# Nanobody mutations at an acidic face of a DUF4375 protein

An aspartate on a target loop, flanked by tyrosine and arginine side chains from the starting nanobody, was the landmark of this site. The target was a DUF4375 domain-containing protein from an unclassified Porphyromonas, possibly a single domain of it. Binding was never measured: every structure and effect described here came from a prediction model.

Target: MSTREKQLELITGLFCDLLRESNPNRLQVGLSDLFVQINPTTGEVSLFSDEDELLGSCTIFSWAKGNDSDYQAVVAEALPILREAVAILEQRGWWQHNLFERPFSVELVSQDFETIEELLFLDDDLVKVTTPLLQGLNEDLDKFLADLLGDLK

Starting nanobody: QVKLQQSGGGLVQPGGSLRLSCAASESISSAYLLGWYRQAPGNQRELVATIRSNGRTKYADSVKGRFTISRDNAKNTVYLQMNNLEPGDTAVYYCNLRIPTGWGEREEYWGQGTQVTVSS

Predicted complex (target, then binder):
């Protein structure tokens, strides 16, 4: 499994944990915005709620560049993976869960919580996703995603 | 240190209106989240409304359609317009300001609290 596929697995899993029945820290209240923040020093990817609660985190060690001055490089590496993860979940209907209250957004944010990129926007019948879904996903990745999404029922 | 000064509370009859104000001692333009919380005696503090730096708002289900949060960055002030007040809205209302200070880090500031009493 490629580095890209491993990163996609981690990020998709991080999102899916929000609704996973086996996760005792899963969402219990409605969410109108989901913020993704990446620490360029540690490679930690954190999800924050619109009430400023930490919802989960994972570490992508290749995104740990050692200091804030490398932030733009981290964003350039991370953004395609983040967009791909959001798009995969959207095509599979994962964002349709009623705990995601419309208008709903997923945003990559800076250290100061300023929006760098809007990854998803849902409002009634309007869906905005900025990256087409991948074709030809690795078989291991496809199986991982199927298992992950199967737990969300 | 950011200081938050609240005003605008008081006693009102059911169906009445109040406007709460929260003035900051420093610019709020960089605050990522501003909000109003309330606490009735014997209860935990609960979210009433928030407003982000980009103007997006969120409301508790119990106040949707009756309350409106707004901000005026030029005056460094956040407001809560409360219409059609009910006895269940009786609480001390607190404004809250969050400023990022690092990755995953923020400083949180609270106003002194404003009593709102809705009684027949």
């Amino acid at each position: 499994m490629s580095t890209r596929e491993k990163q996609l697995e981690l990020i998709t899993g991080l999102f899916c944990d929000l609704l996973r029945e086996s996760n005792p820290n899963r969402l219990q209240v409605g969410l109108s915005d989901l913020f993704v923040q990446i620490n360029p020093t540690t490679g930690e990817v954190s999800l924050f709620s619109d009430e400023d609660e930490l919802l989960g985190s994972c570490t992508i060690f290749s995104w740990a560049k050692g200091n804030d001055s490398d932030y733009q490089a981290v964003v350039a590496e991370a953004l395609p993976i983040l967009r791909e993860a959001v798009a995969i979940l959207e095509q599979r209907g994962w964002w349709q869960h009623n705990l995601f209250e419309r208008p709903f957004s997923v945003e990559l944010v800076s250290q100061d919580f300023e929006t760098i990129e809007e990854l998803l926007f849902l409002d009634d019948d309007l869906v905005k996703v900025t990256t087409p879904l991948l074709q030809g996903l690795n078989e291991d990745l496809d199986k991982f995603l199927a298992d992950l999404l199967g737990d969300l029922k | 240190q950011v200081k938050l000064q609240q005003s605008g509370g008081g006693l009102v009859q059911p169906g009445g209106s109040l406007r709460l104000s929260c003035a900051a001692s420093e610019s709020i333009s960089s605050a990522y989240l501003l909000g109003w919380y309330r606490q009735a005696p014997g209860n935990q503090r609960e979210l009433v409304a928030t407003i982000r730096s980009n103007g997006r708002t969120k409301y508790a289900d119990s106040v949707k359609g009756r309350f409106t949060i707004s901000r005026d960055n030029a005056k460094n002030t956040v407001y809560l317009q409360m219409n059609n007040l009910e006895p269940g809205d009786t609480a001390v209302y607190y404004c809250n300001l969050r400023i990022p200070t690092g990755w995953g880090e923020r400083e949180e500031y609270w106003g002194q609290g404003t009593q709102v009493t809705v009684s027949s």

Numbering runs sequentially along each chain, with no antibody scheme. The landmark aspartate, target D52, met binder Y32, R98 and R106. The binder's CDR2 used R52, R56 and K58 against other acidic residues, while W103 in CDR3 lay among target Q37 to P40, D68, Y71, S110 and Q111.

## G104->D

G104->D was predicted to reduce affinity sharply relative to the starting design. The backbone of this CDR3 glycine had hydrogen-bonded to target Q37. The aspartate lost that bond and brought a negative charge close to target E44, so repulsion probably contributed.

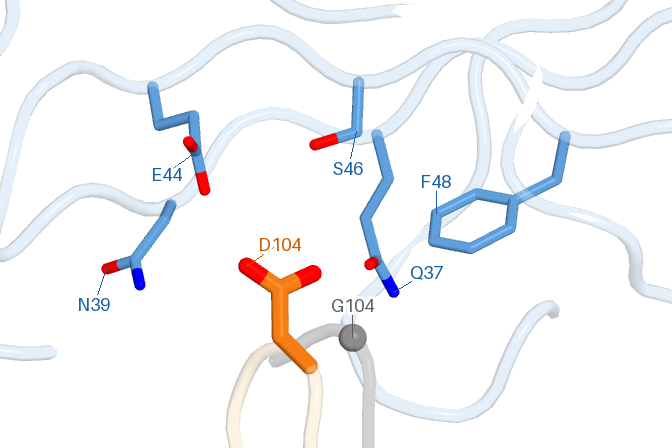
G104->D near target Q37, E44 and F48, with the old side chain gray, the new one orange and target residues blue. These views use one predicted model apiece and draw its polar contacts as dashes; the text goes by what most predictions agree on, which may be fewer bonds.

## R106->P

When evaluated, R106->P badly hurt predicted binding. The CDR3 arginine had formed a salt bridge with target D52, and the mutant could not be placed reliably. Proline removes the charge and restricts the backbone, and either could have mattered.

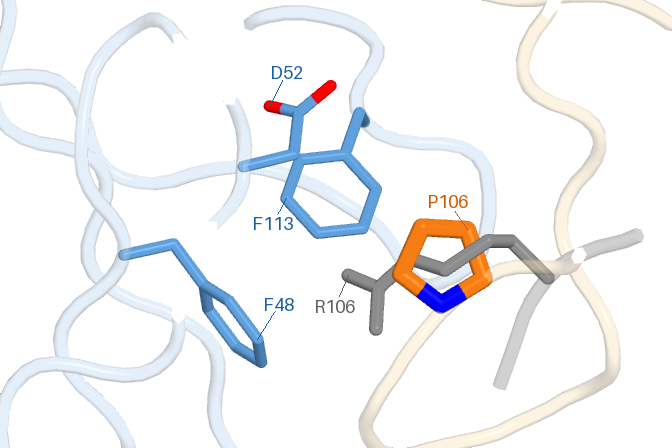
R106->P beside target F48, D52 and F113.

## S53->K

For the S53->K mutant, predicted affinity improved. The CDR2 serine had made no consistent contact, whereas the longer, positive lysine reached target E114 and formed a salt bridge. Next door, binder R52 gave up its salt bridges to target D33 and E107 and gained a hydrogen bond to the backbone of target D50. The new arrangement apparently outweighed those losses, and this mutant became the best design so far.

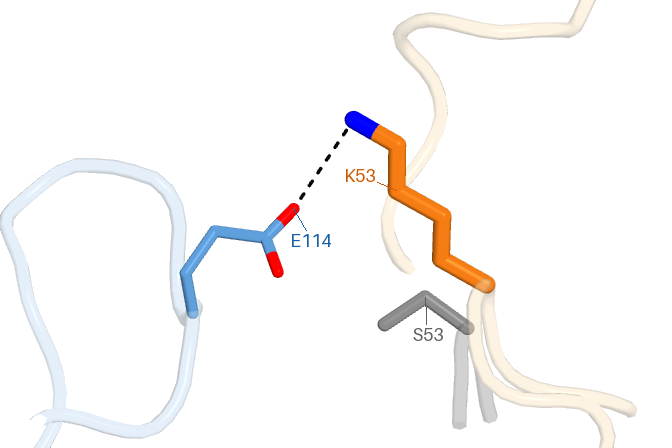
S53->K beside target E114.

## S30->G

The S30->G mutant was predicted to engage the target about as strongly as the best design so far. Neither residue at this CDR1 position made lasting contact, which probably explained the indifference. Serine was retained.

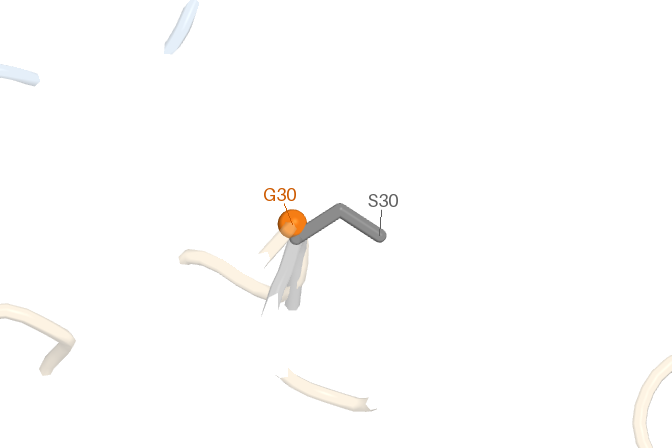
S30->G, with no target residue near enough to draw.

## R106->N

The computed outlook for R106->N was strongly negative. In the best design so far, the arginine held target D52 through both a salt bridge and a hydrogen bond to its backbone. With the shorter, neutral asparagine, the binder's placement became uncertain. Since asparagine lacks proline's backbone restriction, the two mutants together pointed to the loss of arginine's charge and reach.

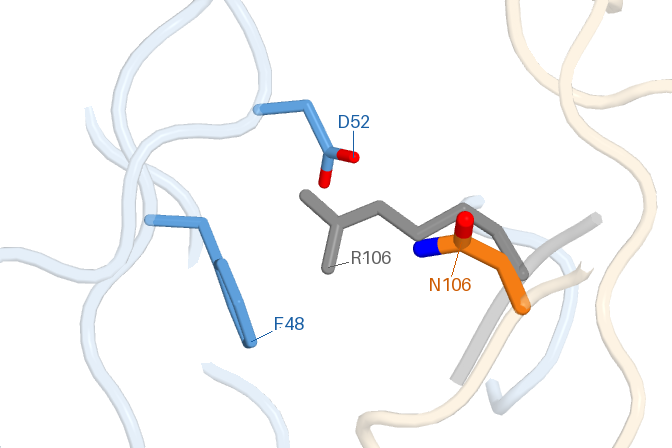
R106->N beside target F48 and D52.

## K53->L

K53->L fell into the class of severely compromised predicted affinity. Leucine gave up the salt bridge to target E114 and only grazed that residue and D112. New hydrogen bonds from binder R56 and R98 did not compensate. This acidic patch appeared to reward a positive charge and to offer little to a hydrophobic side chain.

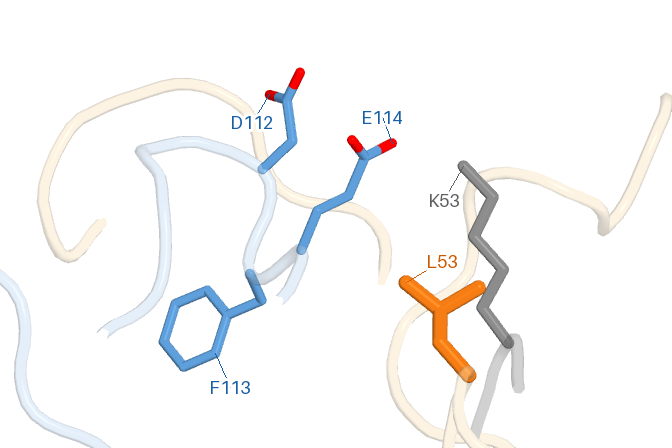
K53->L near target D112, F113 and E114.

## R52->T

R52->T was predicted to be strongly affinity-reducing. The CDR2 arginine had rested against target F35 while hydrogen-bonding to the backbone of target D50. Threonine, probably too short for either role, only brushed target D33 and F35. Contacts gained elsewhere, including a hydrogen bond from binder N54 to target T115, did not rescue it.

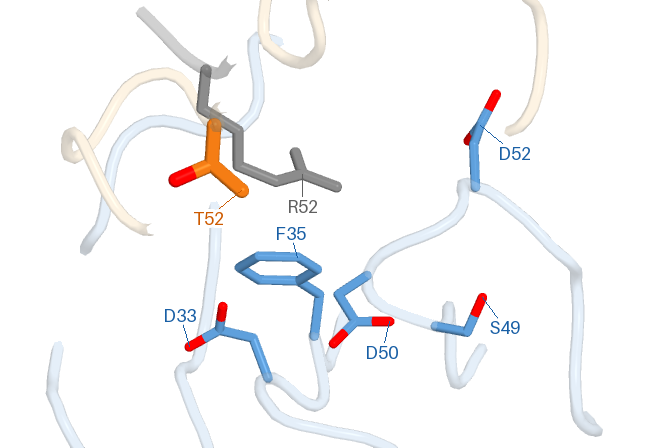
R52->T near target D33, F35 and D50.

## R52->K

R52->K also hurt predicted binding, though less severely than threonine. Lysine touched target F35 and D50 and formed a salt bridge with target D33, but lacked the backbone hydrogen bond. Length and charge seemed to supply only part of what was needed. Arginine's flat guanidinium group may have been better suited to lying against a ring while donating a hydrogen bond, and it stayed.

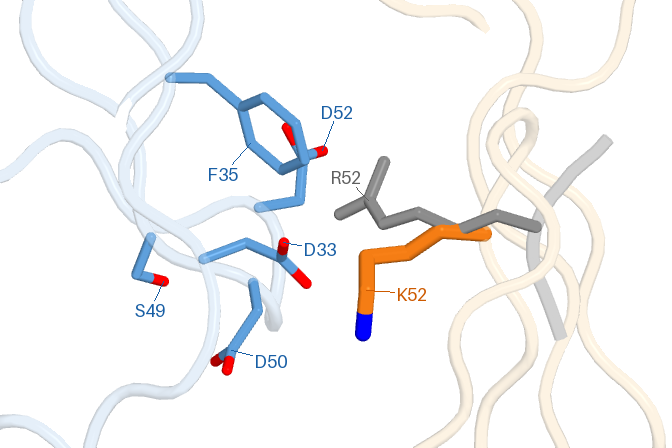
R52->K near target D33, F35 and D50.

## R98->E

For the R98->E mutant, predicted affinity declined steeply. The CDR3 arginine had formed a salt bridge with target D52, and no dependable complex emerged after the charge reversal. A glutamate here would probably have been repelled by target E51 and D52.

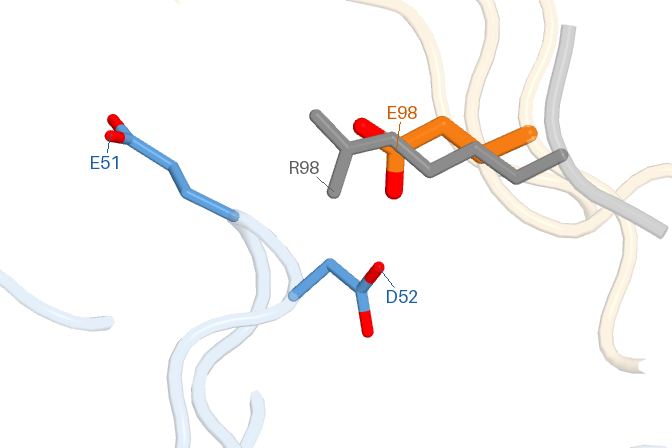
R98->E beside target E51 and D52.

## G102->I

The G102->I mutant was predicted to engage the target far less strongly than the best design so far. Both residues made only glancing contact with target Q111, so the contacts did not explain the drop. A branched side chain may have disfavored a CDR3 turn that glycine allowed.

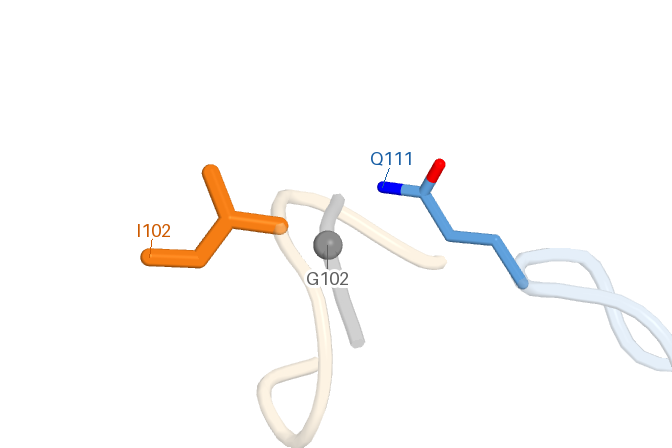
G102->I near target Q111.

## W103->H

The computed outlook for W103->H was very poor. Tryptophan had filled the pocket lined by target Q37 to P40, Y71, S110 and Q111, and hydrogen-bonded to target D68. Histidine kept only a faint contact with Q111, and the neighboring backbone bond from binder G104 to target Q37 also disappeared. The smaller ring seemed unable to anchor the loop.

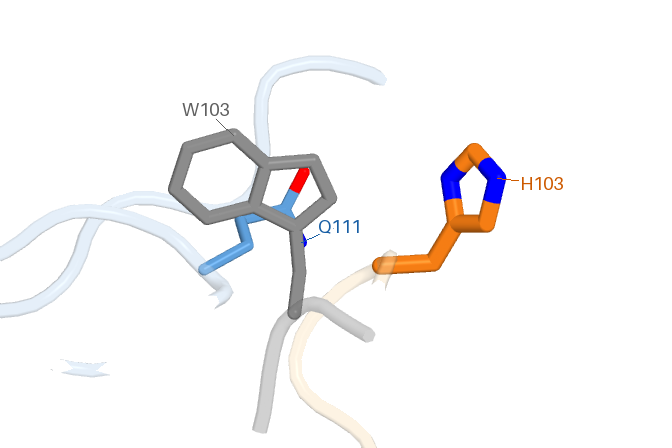
W103->H near target Q111, with the old binder laid onto the new pose.

## Y32->D

Predicted affinity for Y32->D was heavily compromised. The CDR1 tyrosine had lain against target D52 and F113 and hydrogen-bonded to D52. The mutant had no trustworthy placement, plausibly because it removed the ring and added a negative charge beside target D52 and D112.

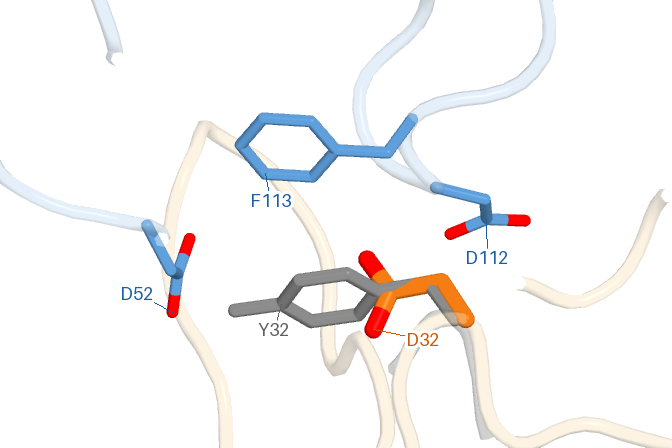
Y32->D near target D52, D112 and F113, with the mutant laid onto the earlier design's pose.

## G104->A

G104->A was predicted to be roughly affinity-neutral. Alanine preserved the backbone hydrogen bond to target Q37 and added a contact with target F48. The position therefore had room for a methyl group, suggesting that aspartate's charge or greater size had caused the earlier loss. Glycine was retained.

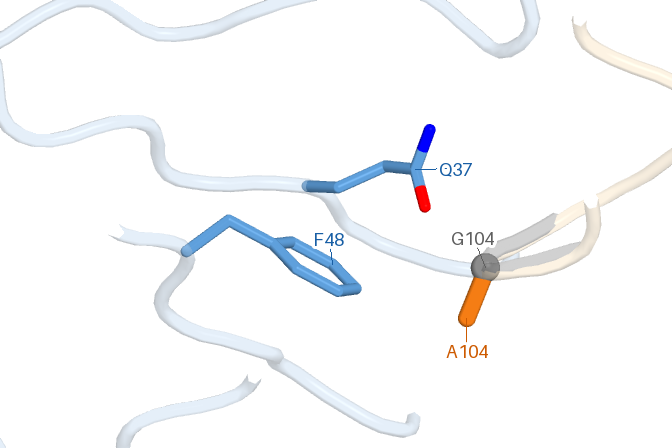
G104->A beside target Q37 and F48.

## Y32->R

Y32->R did great harm to predicted binding. Arginine still touched target D52 and F113 and even formed a salt bridge with D52, so the contacts alone did not account for the result. It may have crowded positive charge around an aspartate already served by binder R98 and R106, or replaced the aromatic ring poorly.

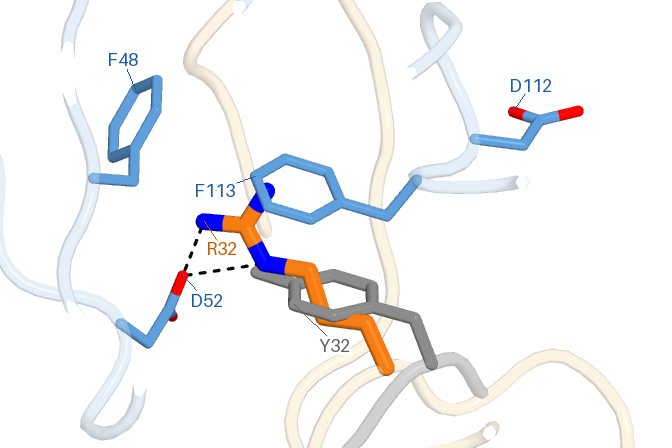
Y32->R near target F48, D52, D112 and F113.

## Y32->F

For the Y32->F mutant, predicted affinity rose, making it the best design so far. Phenylalanine kept the contacts with target D52 and F113 but lost the hydroxyl's hydrogen bond, while binder R98 gained one to the backbone of D52. Taken with the aspartate and arginine mutants, this suggested that the uncharged ring mattered more than a polar bond to D52.

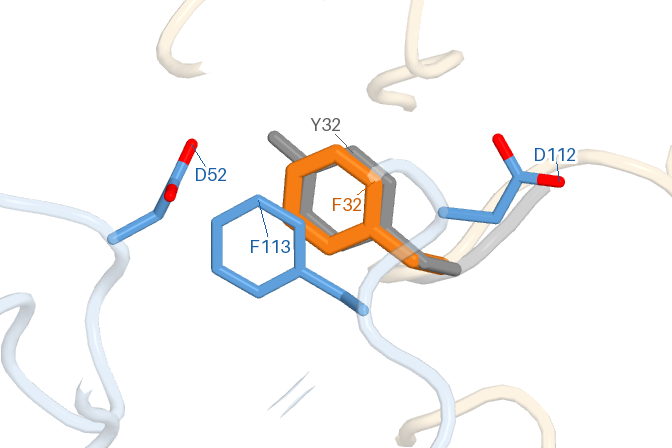
Y32->F beside target D52, D112 and F113.

## The resulting design

The best design overall carried Y32->F/S53->K. It was predicted to bind far better than the starting nanobody, with a confidently modelled interface.

Final nanobody: QVKLQQSGGGLVQPGGSLRLSCAASESISSAFLLGWYRQAPGNQRELVATIRKNGRTKYADSVKGRFTISRDNAKNTVYLQMNNLEPGDTAVYYCNLRIPTGWGEREEYWGQGTQVTVSS

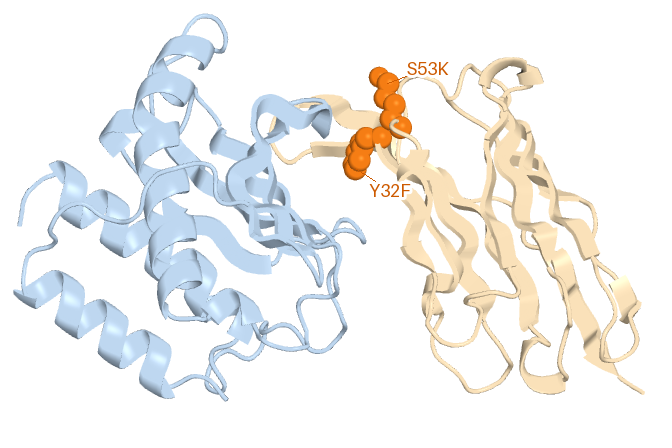
The final complex, with the target pale blue, the binder pale orange and the side chains changed by Y32->F/S53->K as orange spheres.

## What this target wanted from a binder

The predictions favored long, positive side chains at particular binder positions: arginines at 98 and 106 for target D52, lysine at 53 for target E114, and arginine over lysine at 52 for target F35 and the D50 backbone. Binder R56 and K58 formed further salt bridges but were never varied.

They also favored aromatic rings at two binder positions: tryptophan at 103, filling the pocket by target Y71, and phenylalanine at 32, against target D52 and F113. Around the tryptophan, they preferred glycine at 102 and accepted glycine or alanine at 104.

They disfavored acidic residues at binder positions 32, 98 and 104, shortening the interface arginines, leucine at 53 and isoleucine at 102. Even on this acidic surface, they did not support trading the ring at 32 for another positive charge.